# Fitting a minibinder to a STAS/SEC14 domain

How do you grip a surface that is both greasy and charged? On this STAS/SEC14 domain-containing protein from Paenibacillus, leucine, valine and methionine side chains lie among lysines and arginines. A binder has to cover the hydrocarbon without cutting those charges off from water or a polar partner.

The target sequence: MSTANVLDKQKRIIEIKWIGLPKPEEVDRLTERVLLLRSEFSSPTFKVLVDMRESLVFSKESQARLVEHQRQLRDSGMSHAAIITQKALTTMQLKRSAREAGNDTESHFENADEALGFLQSQA

The starting design, a 65-residue helical minibinder: MREEELEDMSLQDYLDMLSEEQLKELVAEYAEKAKGMSEEEKEALLFGPEGSREFKRSVYRILQQ

Computed backbone of the complex, before any changes:
Amino acid sequence: MSTANVLDKQKRIIEIKWIGLPKPEEVDRLTERVLLLRSEFSSPTFKVLVDMRESLVFSKESQARLVEHQRQLRDSGMSHAAIITQKALTTMQLKRSAREAGNDTESHFENADEALGFLQSQA
Amino acid sequence: MREEELEDMSLQDYLDMLSEEQLKELVAEYAEKAKGMSEEEKEALLFGPEGSREFKRSVYRILQQ
């Protein structure tokens, strides 16, 4: 259900779309998918657009896998993440996961066009 | 152990108590409450002393439906 795809090859943007209540194995699968897509870029860095508009929250077990997901993406060169959501619970859950993962790349947006524009303006 | 630290560690525990339908209700309720709030205000809404108590009450109210 959740997906990851290359959104913009030239600007090295991968889109992740989380849907519903992702299970721990789904989080791990998306991590592997993102790392595979990232491997096709020749640059040391990449950027991620994270669409949360159709997700609810992560369970405790899935949040633990999300922390590892964020660590692996950071270790593989994620320089910027733009998160799209209007849901306060989801936003706060993501912010806490990022703190735990030591991930300082996140910016949060309610508007999808603003999130994409932010990423497109980065190196 | 701080009350905020306990609330931070138990937020996921409270969310895990709810079914998908109950989570949809809670998420929608908090999206409405948070309309127009700054990021600091949203944090207080969930993790401030009064905010965290209200969050717990909302979870228990939904559980009793």
């Amino acid at each position: 259900m959740s997906t990851a795809n290359v959104l913009d090859k030239q600007k090295r943007i991968i889109e992740i779309k989380w849907i519903g209540l992702p299970k721990p194995e789904e989080v791990d699968r998306l991590t592997e998918r993102v790392l595979l897509l990232r491997s096709e870029f020749s640059s040391p860095t990449f950027k991620v657009l994270v669409d949360m508009r159709e997700s609810l929250v992560f369970s405790k077990e899935s949040q633990a896998r999300l922390v590892e997901h964020q660590r692996q993406l950071r270790d593989s060169g994620m320089s910027h993440a733009a998160i799209i959501t209007q849901k306060a619970l989801t936003t706060m859950q993501l912010k806490r996961s990022a703190r735990e993962a030591g991930n300082d790349t996140e910016s949060h947006f309610e508007n999808a066009d603003e999130a994409l524009g932010f990423l497109q303006s980065q190196a | 152990m701080r009350e905020e630290e306990l609330e931070d560690m138990s937020l996921q525990d409270y969310l895990d108590m709810l079914s998908e339908e109950q989570l949809k209700e809670l998420v929608a309720e908090y999206a409405e409450k948070a309309k127009g709030m700054s990021e600091e205000e949203k944090e207080a809404l969930l993790f401030g002393p009064e905010g965290s108590r209200e969050f717990k009450r909302s979870v228990y109210r939904i559980l009793q439906q």

All structures and binding effects here are model predictions, not experimental findings. Each mutant is built on the best design so far, the incumbent, and compared with it. Mutations always belong to the binder.

## 1. Asp13 and Asp16

Asp13 forms a salt bridge with target Lys60, while Asp16 touches target Ser59 and Lys60 and hydrogen-bonds to the latter's backbone. True or false: Asp13→Gln with Asp16→Trp changes predicted binding very little.

False; it deteriorates sharply, and the mutant cannot be placed reliably. Removing both acids beside a lysine may be costly, though the tryptophan's bulk could also matter.

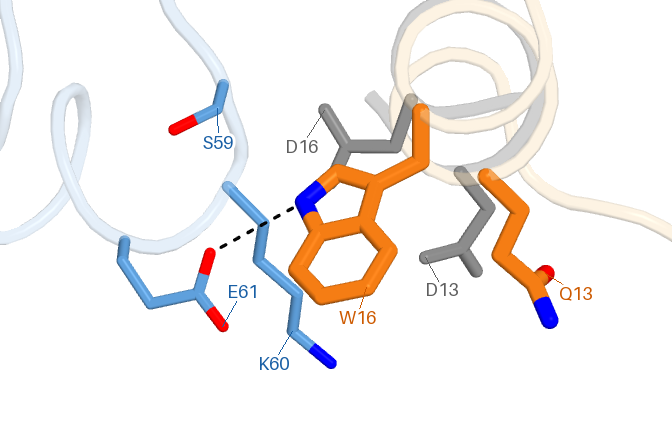
Asp16→Trp and Asp13→Gln near target Ser59, Lys60 and Glu61, with old side chains gray, new ones orange and target residues blue. Throughout, dashed lines are the polar contacts of just the one model drawn; the discussion ignores those that don't recur across predictions.

## 2. Lys42

Lys42 rests against target Met92. What's the predicted effect of Lys42→Tyr on binding?

Negative. No dependable binding arrangement emerges. Perhaps a rigid ring fits poorly where a flexible chain lay.

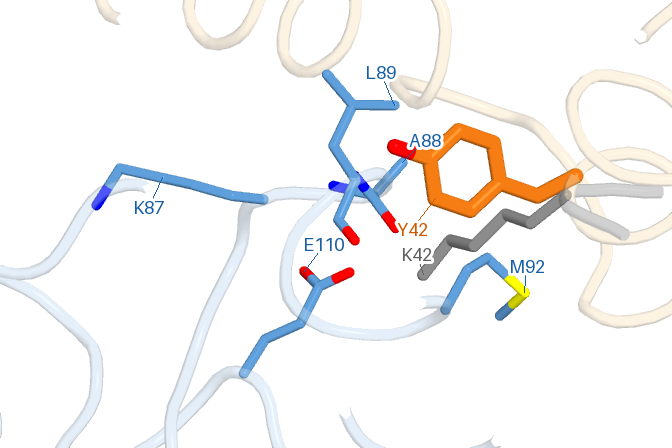
Lys42→Tyr, overlaid on the incumbent's pose, near target Leu89 and Met92.

## 3. Asp16 and Val27

Asp16 meets target Ser59 and Lys60; Val27 meets target Leu56 and Lys87. Is Asp16→Leu with Val27→Leu tolerated without loss of predicted affinity?

No, much is lost, and the docking becomes uncertain. Leucine cannot reproduce the aspartate's hydrogen bond, but crowding at position 27 is also possible.

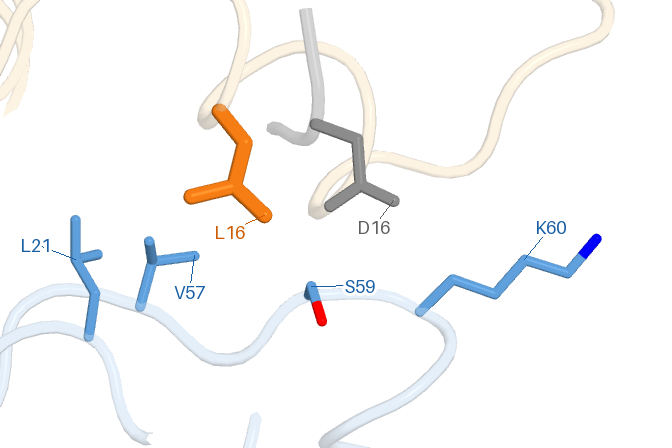
Asp16→Leu near target Val57, Ser59 and Lys60.

## 4. Asp16 and Leu23

Asp16 sits at the target's Ser59 and Lys60, and Leu23 lies against its Leu21 and Val57. Does Asp16→Glu with Leu23→Ala reduce predicted binding?

No, it increases it greatly, making this the new incumbent. Glu16 touches Ser59, and Ala23 meets target Leu56. Binder Glu20 moves from Leu21 to Leu56, while binder Tyr30 and Glu43 pick up target Ala88 and Met92, respectively. Asp13's salt bridge disappears, as does binder Gln12's hydrogen bond to target Gln93.

Keeping the acid while trimming the leucine may let the helices settle more snugly, though neither mutation can be credited alone.

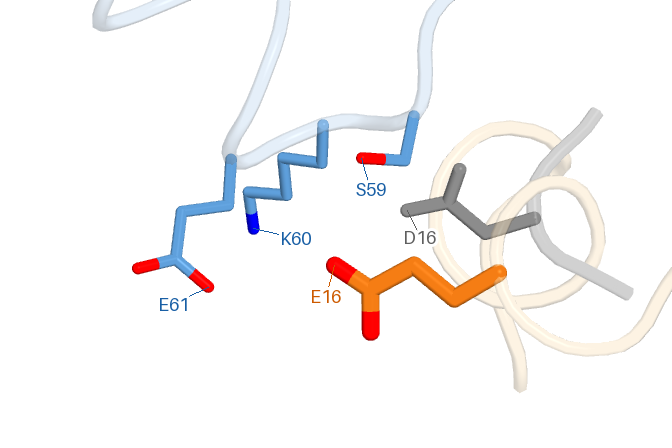
Asp16→Glu beside target Ser59, Lys60 and Glu61.

## 5. Leu26 and Leu46

Both leucines contact target Leu89, and Leu46 also reaches target Met92. True or false: Leu26→Gln with Leu46→Lys leaves predicted binding about the same.

False; it falls steeply, with no trustworthy pose. Burying an amide and a charge against this greasy patch probably costs too much lost hydration.

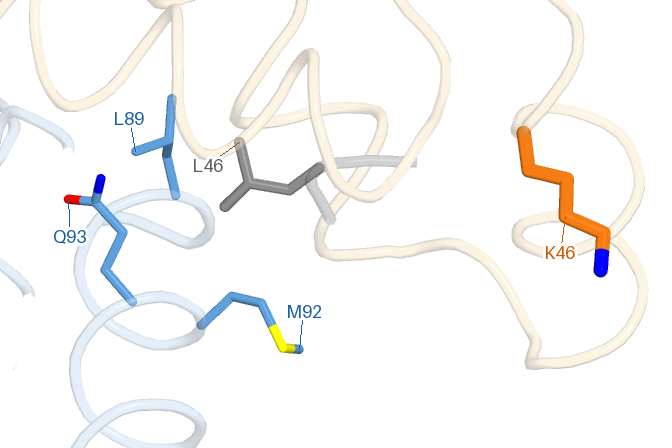
Leu46→Lys, overlaid on the incumbent's pose, near target Leu89, Met92 and Gln93.

## 6. Glu20 and Ala31

Glu20 leans on target Leu56, and Ala31 only grazes target Ala88. How do Glu20→Ala and Ala31→Arg together affect predicted binding?

Badly. The drop is large and the binder's placement unclear. Alanine may be too short to cover Leu56, or arginine may be unwelcome near target Lys87.

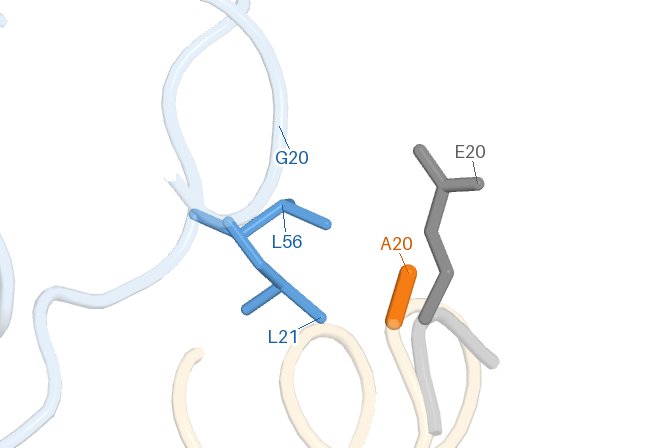
Glu20→Ala, overlaid on the incumbent's pose, near target Leu21 and Leu56.

## 7. Ser19

Ser19, in a binder loop, makes only glancing contact with target Leu21. Does predicted affinity survive Ser19→Ala?

No, it drops heavily, leaving no convincing pose. The contacts don't explain this. Serines just ahead of a helix often cap it, so the hydroxyl may support the binder's own fold.

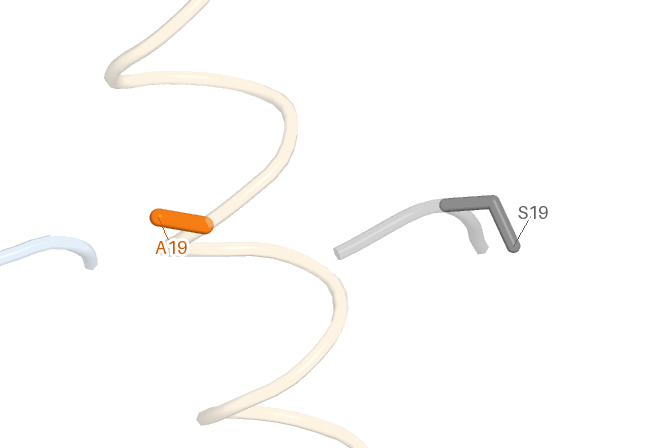
Ser19→Ala, overlaid on the incumbent's pose, with no target residue close enough to draw.

## 8. Gln12 and Glu43

Gln12 touches target Lys60 and hydrogen-bonds to target Gln63. Glu43 contacts target Met92 and forms salt bridges with target Arg96 and Arg99. Does Gln12→Ser with Glu43→Val weaken predicted binding?

Yes, severely, and no clear docking remains. Serine has less reach and valine has no charge, so either could break a polar link.

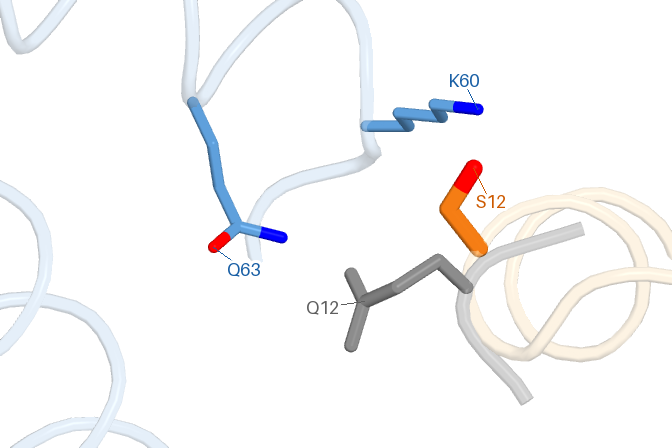
Gln12→Ser, overlaid on the incumbent's pose, near target Lys60 and Gln63.

## 9. Leu15 and Leu46

Leu15 covers target Val57; Leu46 covers target Leu89 and Met92. True or false: Leu15→Ala with Leu46→Phe makes little difference to predicted binding.

False; it is far weaker, and the binder shifts. Ala15 meets target Leu21, while Phe46 contacts target Leu56, Phe58 and Leu89. Binder Glu16 leaves target Ser59 and approaches the like-charged target Glu25. Both replacements are hydrophobic, which suggests that size and shape matter too.

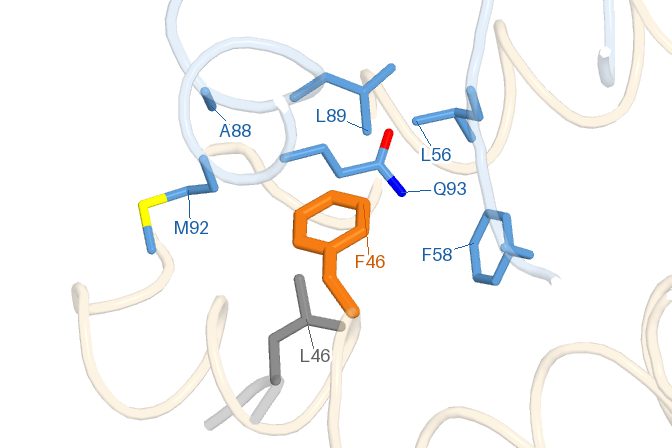
Leu46→Phe among target Leu56, Phe58, Leu89 and Met92.

## 10. Tyr30 and Lys42

Tyr30 lies across target Ala88 and Leu89, and Lys42 started out against target Met92. What verdict describes the predicted effect of Tyr30→Trp with Lys42→Phe?

Negative, and strongly so. The binder adopts a different pose, with Trp30 on target Leu56 and Phe42 on target Leu56, Val57 and Leu89. The added bulk may not fit the original arrangement, echoing tyrosine at position 42.

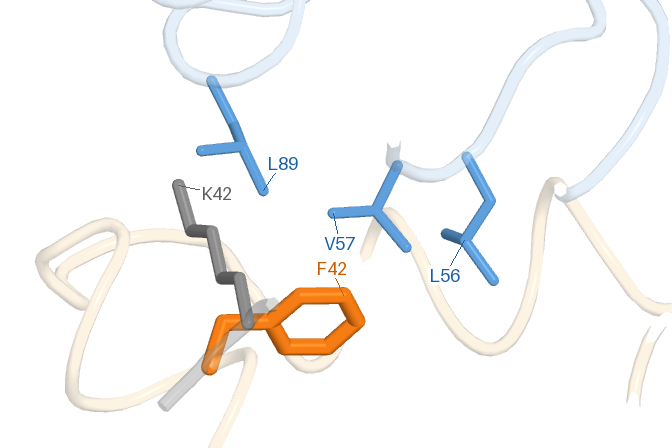
Lys42→Phe near target Leu56, Val57 and Leu89, with the old binder overlaid on the new pose.

## 11. Gln12 and Glu20

Gln12 engages target Lys60 and Gln63, while Glu20 touches target Leu56. Can the binder take Gln12→Arg with Glu20→Phe and keep its predicted affinity?

No, the loss is large and the pose unresolved. Arginine could repel Lys60, and phenylalanine may suit an interface edge less well than glutamate.

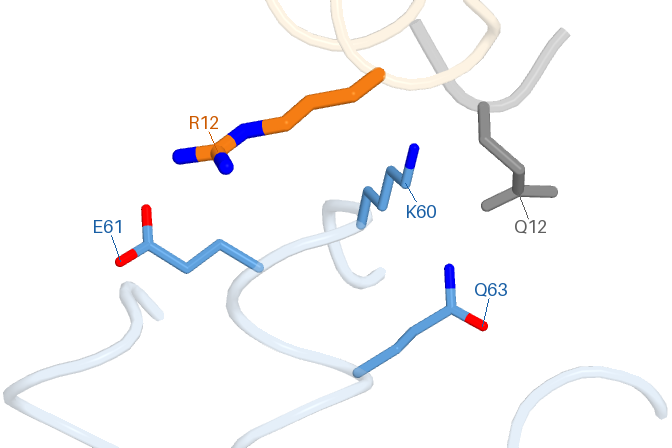
Gln12→Arg, overlaid on the incumbent's pose, near target Lys60, Glu61 and Gln63.

## 12. Leu15 and Phe47

Leu15 contacts target Val57, and Phe47 nestles among target Gln63, Met92, Gln93 and Arg96. Does Leu15→Ala with Phe47→Leu lower predicted binding?

Yes, by a wide margin, and the complex is poorly defined. Shrinking both side chains probably leaves gaps in the hydrophobic contact.

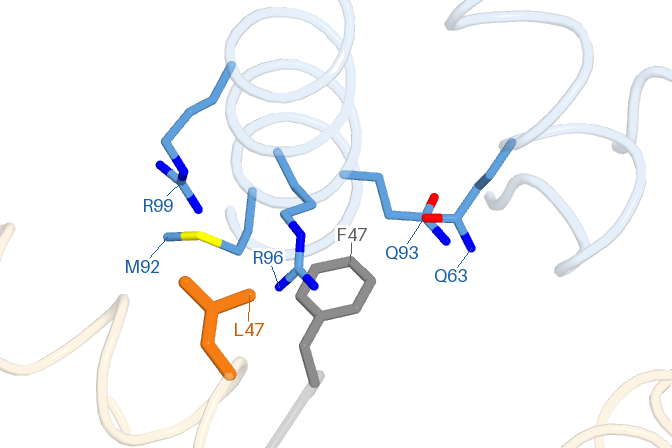
Phe47→Leu, overlaid on the incumbent's pose, near target Gln63, Met92, Gln93 and Arg96.

## 13. Asp13 and Ala31

Asp13 now just brushes target Lys60, as Ala31 does target Ala88. True or false: Asp13→Glu with Ala31→Glu hardly alters predicted binding.

False; it improves, and this mutant becomes the incumbent. Glu31 hydrogen-bonds to the Ala88 backbone, Glu13 has no lasting target contact, and binder Leu18 gains contact with target Val57. The new hydrogen bond is a plausible cause, but glutamate at 13 could also help by favoring a helix.

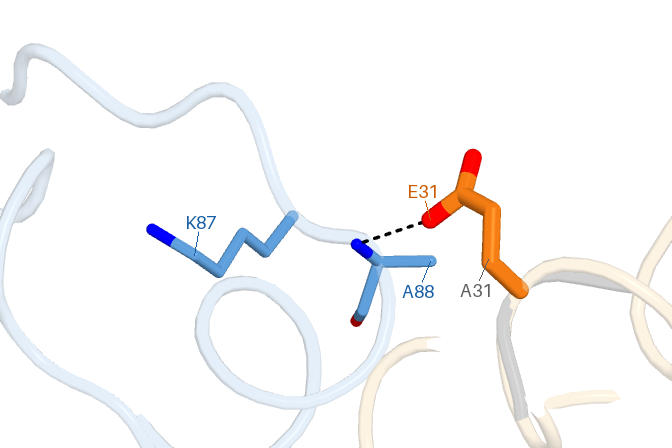
Ala31→Glu beside target Lys87 and Ala88.

## 14. Leu63

Leu63, near the binder's C-terminus, has no persistent contact with the target. What does Leu63→Gln do to predicted binding?

Helps. This is the new incumbent, although the glutamine also stays clear of the target and binder Leu18 loses its contact with target Val57. The interface offers no explanation; a polar residue may simply suit this part of the binder.

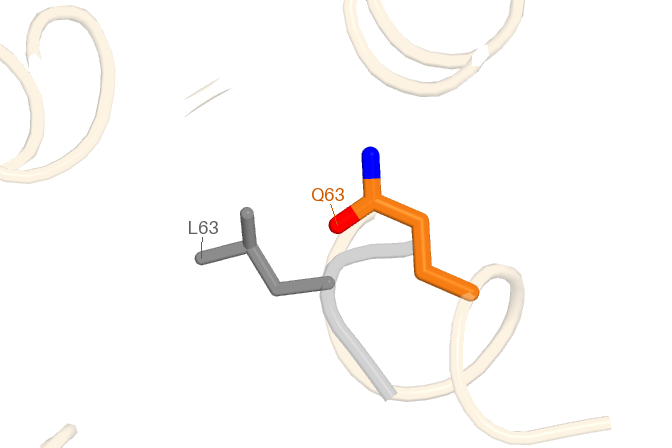
Leu63→Gln, with the old binder overlaid on the new pose and no target residue close enough to draw.

## 15. Leu15

Leu15 still rests on target Val57. Is Leu15→Phe accommodated at no cost to predicted affinity?

No, affinity declines. Yet Phe15 keeps Val57 and adds target Ser59 and Leu89, while binder Gln12 gains hydrogen bonds to the target backbone at Phe58 and Lys60. The extra contacts don't account for the decline, though the ring might strain the fit.

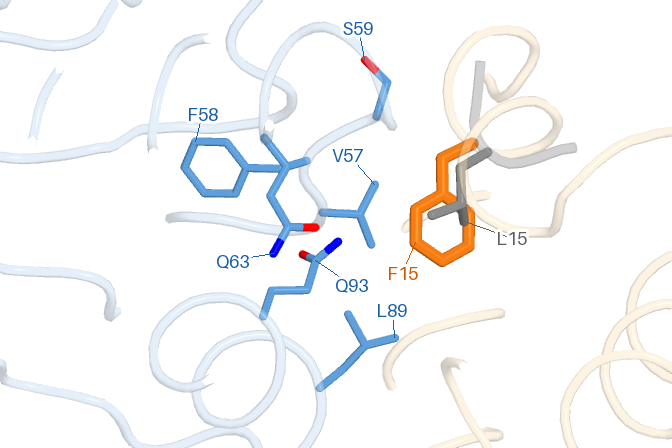
Leu15→Phe near target Val57, Ser59 and Leu89.

## 16. Glu20 and Leu46

Glu20 adjoins target Leu56, and Leu46 sits on target Leu89 and Met92. Does Glu20→Tyr with Leu46→Lys reduce predicted binding?

Yes, drastically, and no credible pose is found. Lysine again puts a charge on the hydrophobic patch, though the tyrosine may share the blame.

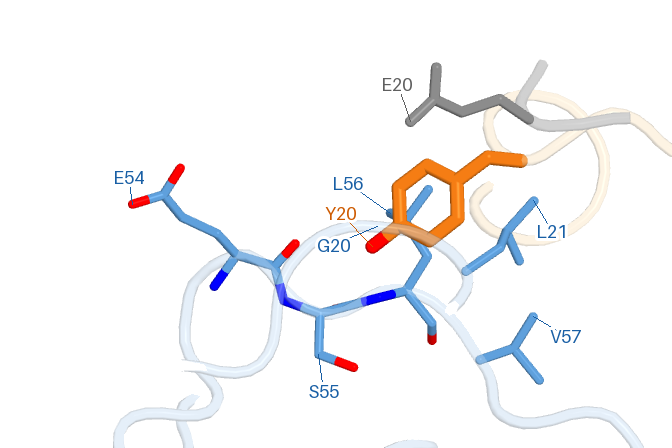
Glu20→Tyr, overlaid on the incumbent's pose, near target Leu21, Leu56 and Val57.

## What the target wants

The best design is mutant 14, which carries Asp13→Glu, Asp16→Glu, Leu23→Ala, Ala31→Glu and Leu63→Gln. Its interface is modelled with confidence, and it is predicted to bind far better than the start.

Its sequence: MREEELEDMSLQEYLEMLSEEQAKELVAEYEEKAKGMSEEEKEALLFGPEGSREFKRSVYRIQQQ

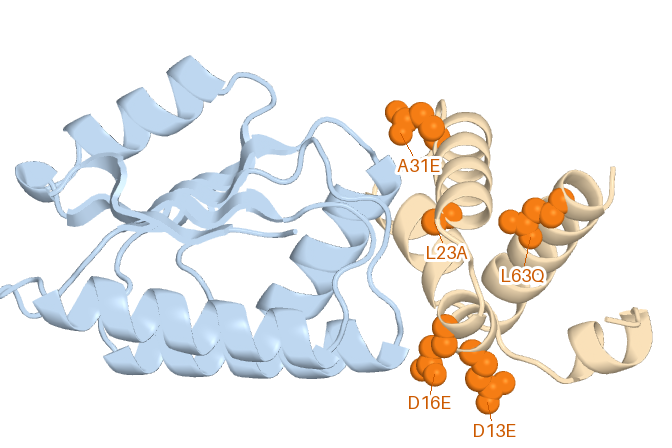
The final complex, with the target pale blue, the binder pale orange and side chains that differ from the start as orange spheres.

The predictions favor a closely fitted hydrophobic center. Binder Leu26, Tyr30, Leu46 and Phe47 cover the target helix bearing Ala88, Leu89 and Met92. Leu15, a small Ala23 and Val27 meet the target's Leu56 and Val57 loop.

Around that center, they favor long polar side chains, especially acids: binder Gln12 at target Gln63, Glu16 at Ser59 and Lys60, Glu20 at Leu56, Glu31 at the Ala88 backbone, Glu39 at Lys95, and Glu43 at Arg96 and Arg99. Serine at binder position 19 and glutamine at 63 are also preferred, despite little or no target contact.

The clearest things to avoid are an aromatic ring at binder position 15 or 42, and alanine at 19. Paired mutations also argue, less directly, against burying charge at 46, shrinking Leu15 or Phe47, adding arginines near the target's lysines, and trading the rim's acids for hydrophobic residues.